# A helical minibinder against an LprI family lysozyme inhibitor

The target is a lysozyme inhibitor LprI family protein from Burkholderiales, or possibly one domain of it: MRCTLLALATVSIVTLSHAKVDCKKAMTTLDINACAQADFEVVEKKLNDTYRRVMKSLSKPDEGLAYAEIKKGLIEAQRAWVVFRQKDCDAYYTLHASGTIRTVMYIGCMQNHAEQRIKALEEYAL

The starting design is a 64-residue minibinder: NKSELEKRIERVLAMAEKAGLPIHTGFLEMLLEIVQNFREDGESPSPEFVKDNMENLEHLKERM

This is the structural model for those sequences.
Amino acid sequence: MRCTLLALATVSIVTLSHAKVDCKKAMTTLDINACAQADFEVVEKKLNDTYRRVMKSLSKPDEGLAYAEIKKGLIEAQRAWVVFRQKDCDAYYTLHASGTIRTVMYIGCMQNHAEQRIKALEEYAL
Amino acid sequence: NKSELEKRIERVLAMAEKAGLPIHTGFLEMLLEIVQNFREDGESPSPEFVKDNMENLEHLKERM
Repeated sequence: MRCTLLALATVSIVTLSHAKVDCKKAMTTLDINACAQADFEVVEKKLNDTYRRVMKSLSKPDEGLAYAEIKKGLIEAQRAWVVFRQKDCDAYYTLHASGTIRTVMYIGCMQNHAEQRIKALEEYAL
Repeated sequence: NKSELEKRIERVLAMAEKAGLPIHTGFLEMLLEIVQNFREDGESPSPEFVKDNMENLEHLKERM
């Protein structure tokens, strides 16, 4: 048989992570890190959606050459920014190396960079 | 009544906000909300949670 008749009931327990109960009462370092990771993934998705929307707006033909030059520059900037964020937050992680807090602070660093980058990218959509 | 942990989170959060440290502030706001939710429900966090986060607060304070 299928090994599966899926444990559907267990999934519903886990889905409370966005409800107040799961992340509003996180008790362990692992729970706190998991909640921080989930928040970061929401922001990272918004960053990726923002980047795609900006790239689409720069693909319109109405200011052709200028848009092409902006688009090229922004693609290169985004690639450099991804590398910069990773290295900056690796250093930040090391700054907090002596405690259980190191992972949640790393995740916060990644999210804070993403939030700032979203704001910067939105300047190009107008 | 607010626990000693909750009072200490509030003090360290105020320090982090004054220092302009958004990553510290983000963690401290999350931690404060967790402790407030326990208090609103008439519960206490585990002793392990309290011990770990007292230590985390001292670590953060030393880096301000």

The site has two parts. A largely hydrophobic target face, built from Y92, I101, V104, M105, G108 and C109, receives I23 and F27 of binder helix 2, while helix 3 hydrogen-bonds to target H96 and T100 along its rim. The target loop from K24 to M27 meets binder I34, F38 and F49, and its K25 forms salt bridges with binder D41 and E43.

All structures and binding effects here are computed from models rather than measured. Each mutant carries replacements in the binder and is compared with the reference, the best design so far, from which it is made.

## Helix 2 on the hydrophobic face

With I to L at position 23, I to L at 34, D to Y at 41 and N to H at 53 in place, predicted binding falls. In the reference, binder I23 sits against target Y92, M105, G108, C109 and N112, while binder I34 and D41 hold the target loop. Tyrosine cannot keep the salt bridge to target K25, and the leucines change the packing shape. The mutant has no reliable pose, so these are only possible causes.

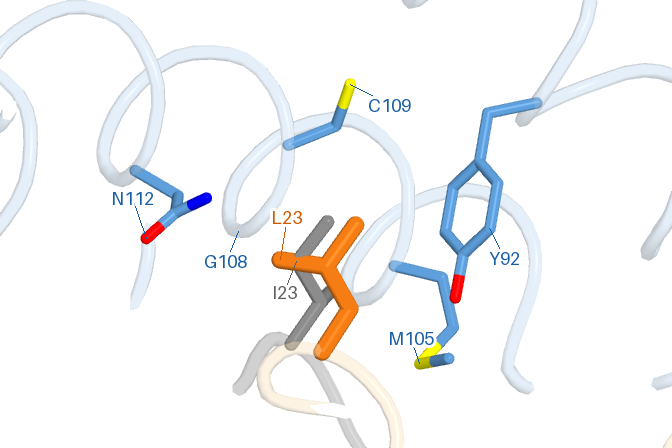
I to L at position 23 near target Y92, M105 and C109, with the old side chain gray, the new one orange and target residues blue. Dashes in these pictures mark polar contacts in a single prediction; the description keeps to bonds found in a majority of the models.

Under I to Y at position 23 and F to L at 27, modelled binding is greatly impaired. Binder F27 normally lies across target I101, V104 and M105, and leucine offers less surface there, while tyrosine may crowd the space at 23. No convincing pose emerges to tell these effects apart.

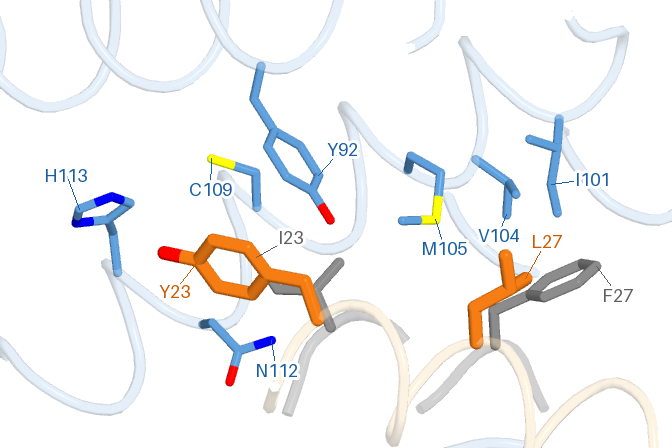
I to Y at position 23 and F to L at 27, near target Y92, I101, V104 and M105.

Under H to M at position 24 and F to Y at 27, predicted affinity holds about steady, and the reference is unchanged. Binder Y27 covers the same target residues as phenylalanine, suggesting that keeping the ring preserves the fit. Binder M24 only grazes target Y92 and H96, whereas histidine rests on target M105.

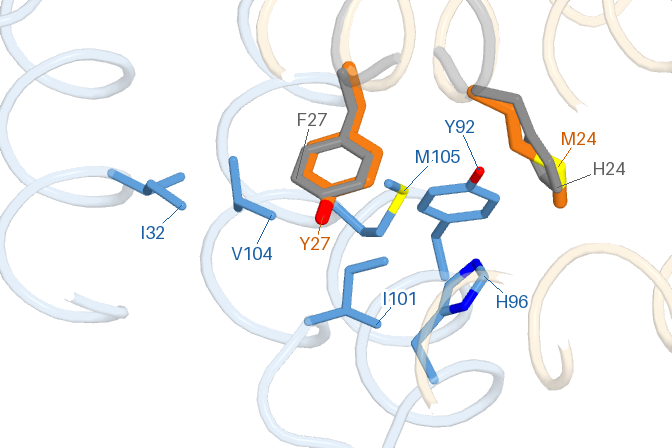
H to M at position 24 and F to Y at 27, near target Y92, H96, I101 and M105.

For predicted binding, F to V at position 27 with E to W at 33 is very harmful. Binder E33 only brushes target K24, so I suspect the missing ring at 27, though the mutant cannot be placed reliably and the bulky tryptophan may contribute.

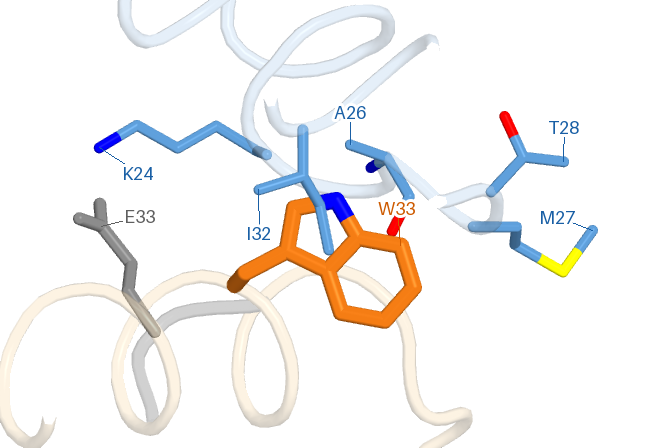
E to W at position 33, laid onto the reference pose near target K24, A26 and M27.

## Helix 3, from the target loop to the rim

F to D at position 49 gives far stronger predicted binding than the reference, and is carried forward. Both side chains touch target M27, but with aspartate, binder I34 and P45 reach that methionine too, and binder P22 meets target N112. Aspartate gains no salt bridge. My reading is that the large ring keeps target M27 from settling between the binder's helices.

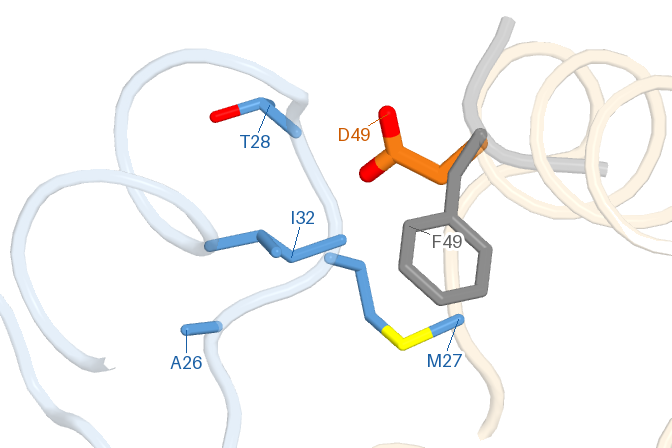
F to D at position 49, beside target A26, M27, T28 and I32.

With L to F at position 5, F to L at 27, N to V at 56 and H to R at 59 in place, computed binding falls sharply. In the reference, binder N56 and H59 hydrogen-bond to target T100 and H96, respectively. Valine's side chain cannot make such a bond, and the ring at 27 is gone again. Without a dependable pose, the blame cannot be divided.

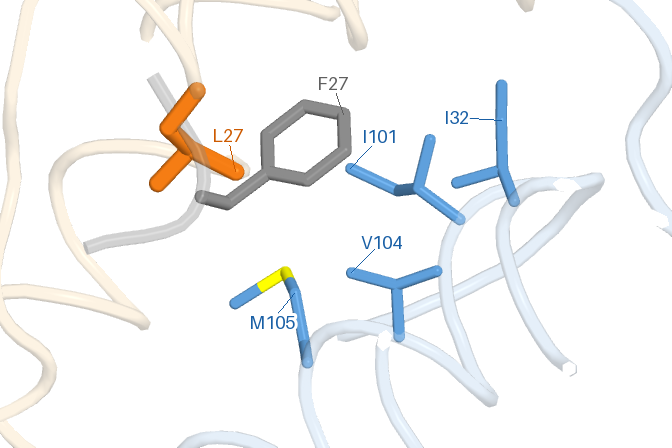
F to L at position 27, near target I32, I101, V104 and M105.

Under H to M at position 24 and D to Q at 52, predicted binding is improved, and both replacements join the reference. Binder D52 has no steady partner, whereas the longer, neutral glutamine hydrogen-bonds to target T100. Binder M24 gives up the hydrogen bond that histidine now makes to target Y92, keeping only light contacts. The glutamine looks the likelier source of the gain, but neither is tested alone.

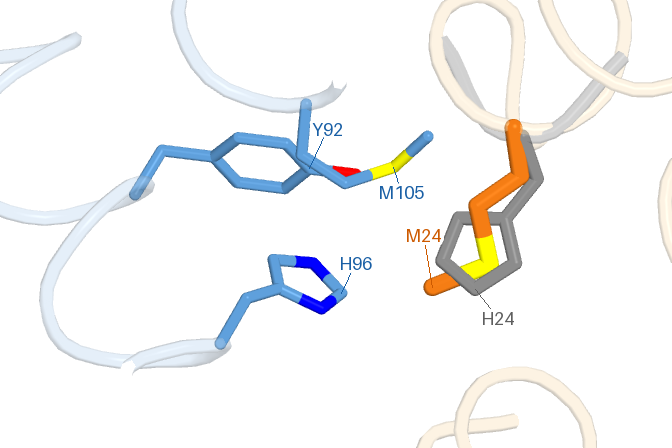
H to M at position 24, beside target Y92, H96 and M105.

## The two contact helices and their connecting loop

Under I to M at position 23, F to Y at 27, N to F at 53 and N to D at 56, expected affinity goes far down. No pose is trustworthy. Phenylalanine lacks the polar group with which binder N53 can bond to the backbone of target M27, and methionine may fit position 23 less snugly. Tyrosine at 27, tolerated earlier, is a weaker suspect.

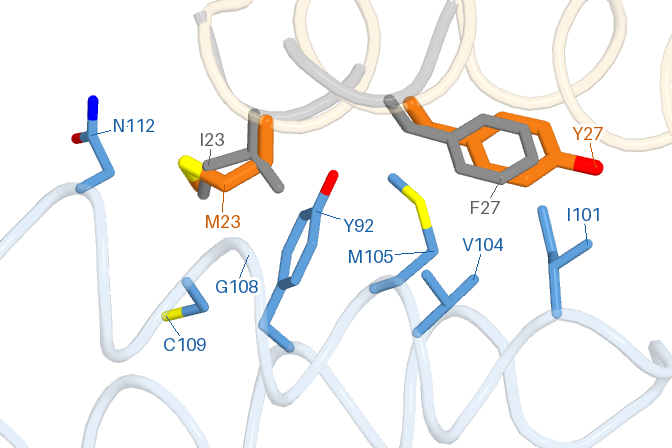
I to M at position 23 and F to Y at 27, near target Y92, I101, M105 and C109.

The combination of I to V at position 23, I to S at 34, V to T at 35 and N to S at 56 is very harmful to modelled binding. The binder moves: its V23 meets target F40, its S34 and T35 hydrogen-bond to target R79, and its S56 touches target Q86. In the reference, binder I34 and V35 both lie against target M27, so making them polar plausibly loosens the original site. The new hydrogen bonds do not appear to compensate.

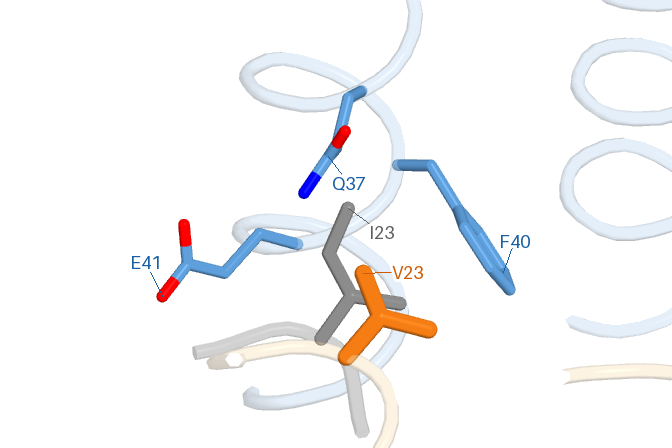
I to V at position 23, with the old binder laid onto the new pose near target Q37, F40 and E41.

Against the reference, P to Y at position 45 is predicted to bind far more weakly. This proline sits in the binder's connecting loop and touches target M27. Tyrosine may crowd the methionine or relax the turn, but the mutant's placement is too uncertain to say.

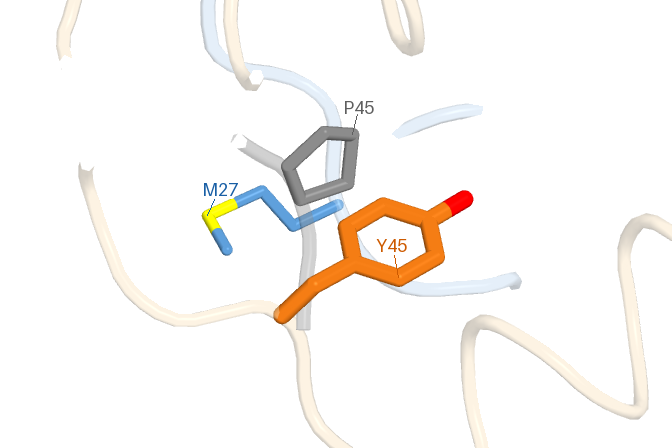
P to Y at position 45, beside target M27.

## Around target M27

With N to Q at position 1, E to K at 4, V to E at 50 and N to H at 53 in place, predicted binding rises, and this mutant becomes the reference. The first three positions have no steady target contact before or after. Binder H53, like asparagine, rests on target M27 and bonds to its backbone. Elsewhere, binder Q52 adds packing against target T100, and binder R63 shifts its packing from target H96 to L95. These small changes do not clearly explain the gain. The same histidine appears in the first, weaker mutant, a reminder that a group's result is no verdict on each member.

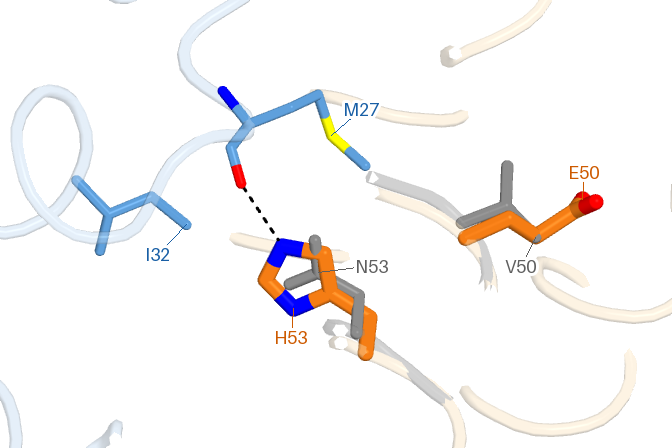
N to H at position 53 and V to E at 50, near target M27 and I32.

Under I to V at position 34, F to A at 38, Q to E at 52 and H to F at 59, computed binding is severely impaired. Binder V34 no longer reaches target K24, binder A38 scarcely meets target M27, and binder D49 and H53 lose their packing on it. Binder F59 also lacks the hydrogen bond to target H96. Binder E52 adds a bond to target T29, apparently too little to offset these losses.

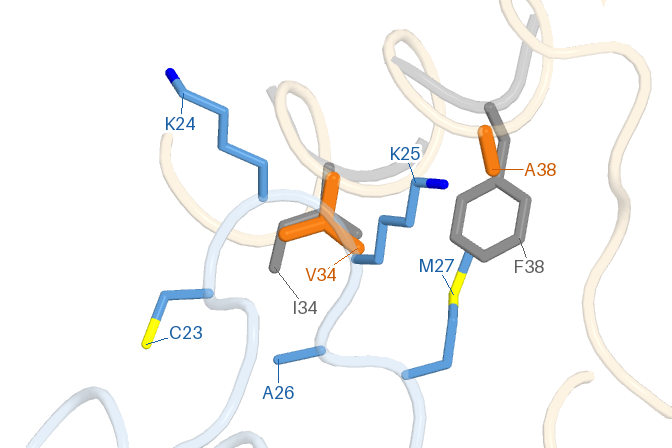
I to V at position 34 and F to A at 38, along target C23 to M27.

Under F to E at position 27 and E to Q at 43, predicted affinity goes down steeply. Glutamate at 27 would put a charge against hydrophobic target I101, V104 and M105, and glutamine in the binder loop cannot keep the salt bridge to target K25. Either could matter, and the model settles on no clear pose.

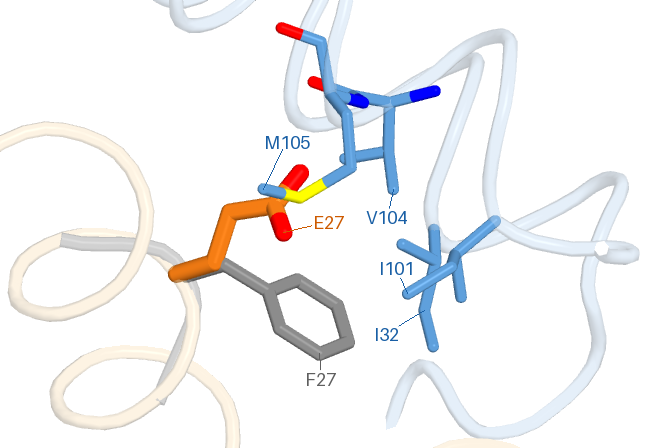
F to E at position 27, laid onto the reference pose near target I101, V104 and M105.

For modelled binding, D to F at position 49 is very harmful. The restored phenylalanine still touches target M27, but binder I34 and V35 lose that residue, and I34 also loses target K24. Tested alone in both directions, position 49 suggests that a side chain can make a reasonable contact itself while denying better ones to its neighbours.

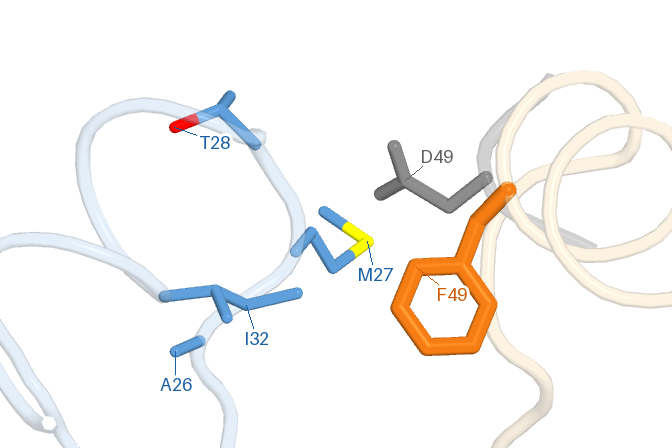
D to F at position 49, beside target A26, M27, T28 and I32.

## Across the target loop, rim and face

The mutant with I to V at position 34, F to Q at 38, H to W at 53 and H to S at 59 is predicted to bind far more weakly than the reference. Binder V34 loses target K24 and A26, binder Q38 and P45 no longer reach target M27, and binder S59 has no lasting partner. Binder Q52 also trades its bond to target T100 for one to T29. Binder W53 keeps the backbone bond and spreads onto target I32 and I101, but that seems a poor exchange for the losses at loop and rim.

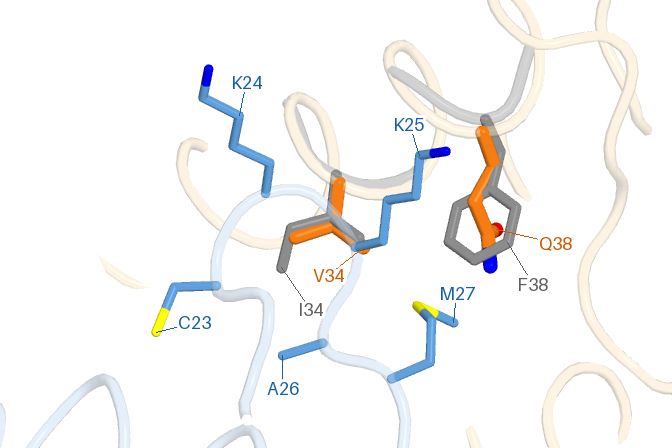
I to V at position 34 and F to Q at 38, along target C23 to M27.

With F to L at position 38 and N to D at 56 in place, computed binding falls a long way. Binder L38 still lies against target K25 and M27, and binder D56 still bonds to target T100 and touches I101, so the contacts do not explain the drop. Leucine's smaller surface, or the cost of partly burying a charge at 56, might.

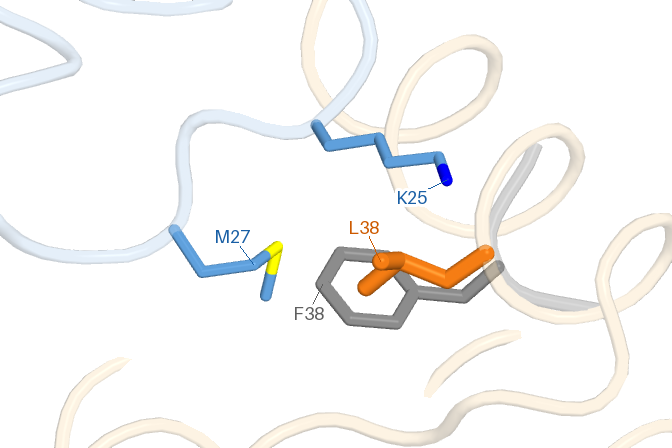
F to L at position 38, beside target K25 and M27.

Under F to Q at position 27 and N to R at 56, predicted binding is greatly impaired. A polar amide replaces the ring on the hydrophobic face, and a long, charged arginine replaces the compact partner of target T100. Both look like poor matches, though the pose is too doubtful to confirm either.

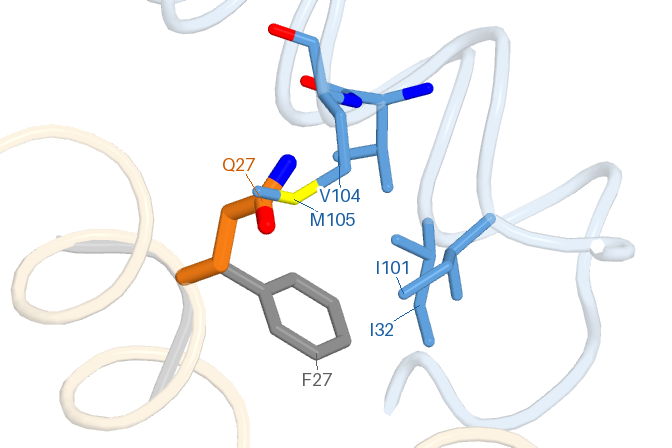
F to Q at position 27, laid onto the reference pose near target I101, V104 and M105.

## The whole interface

The best design carries N to Q at position 1, E to K at 4, H to M at 24, F to D at 49, V to E at 50, D to Q at 52 and N to H at 53. It is predicted to bind far better than the start, and its interface is modelled with confidence.

Its sequence is: QKSKLEKRIERVLAMAEKAGLPIMTGFLEMLLEIVQNFREDGESPSPEDEKQHMENLEHLKERM

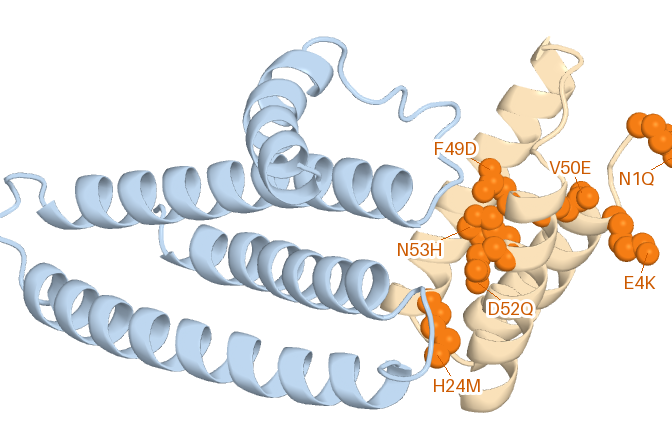
The final complex, with the target pale blue, the binder pale orange and the side chains that differ from the start as orange spheres.

On the hydrophobic face, the predictions favor isoleucine at binder position 23 and an aromatic ring at 27, with tyrosine apparently able to stand in for phenylalanine. Every mutant that changes the isoleucine or removes the ring fares worse, although each also carries other replacements.

Around target M27, they favor close packing by binder I34, V35, F38 and P45, with a side chain at 53, such as histidine, that can bond to the target backbone. The clearest preferences, each tested alone, are for small aspartate over phenylalanine at 49 and proline over tyrosine at 45. Beside them, the best design keeps acidic D41 and E43 paired with target K25.

Along the rim, the predictions favor polar side chains that can hydrogen-bond without needing a charge: binder Q52 and N56 for target T100, and binder H59 for target H96. They argue against aliphatic or strongly polar residues at 27, smaller or polar ones at 34 and 38, and bulky rings at 45 or 49, where target M27 appears to need room.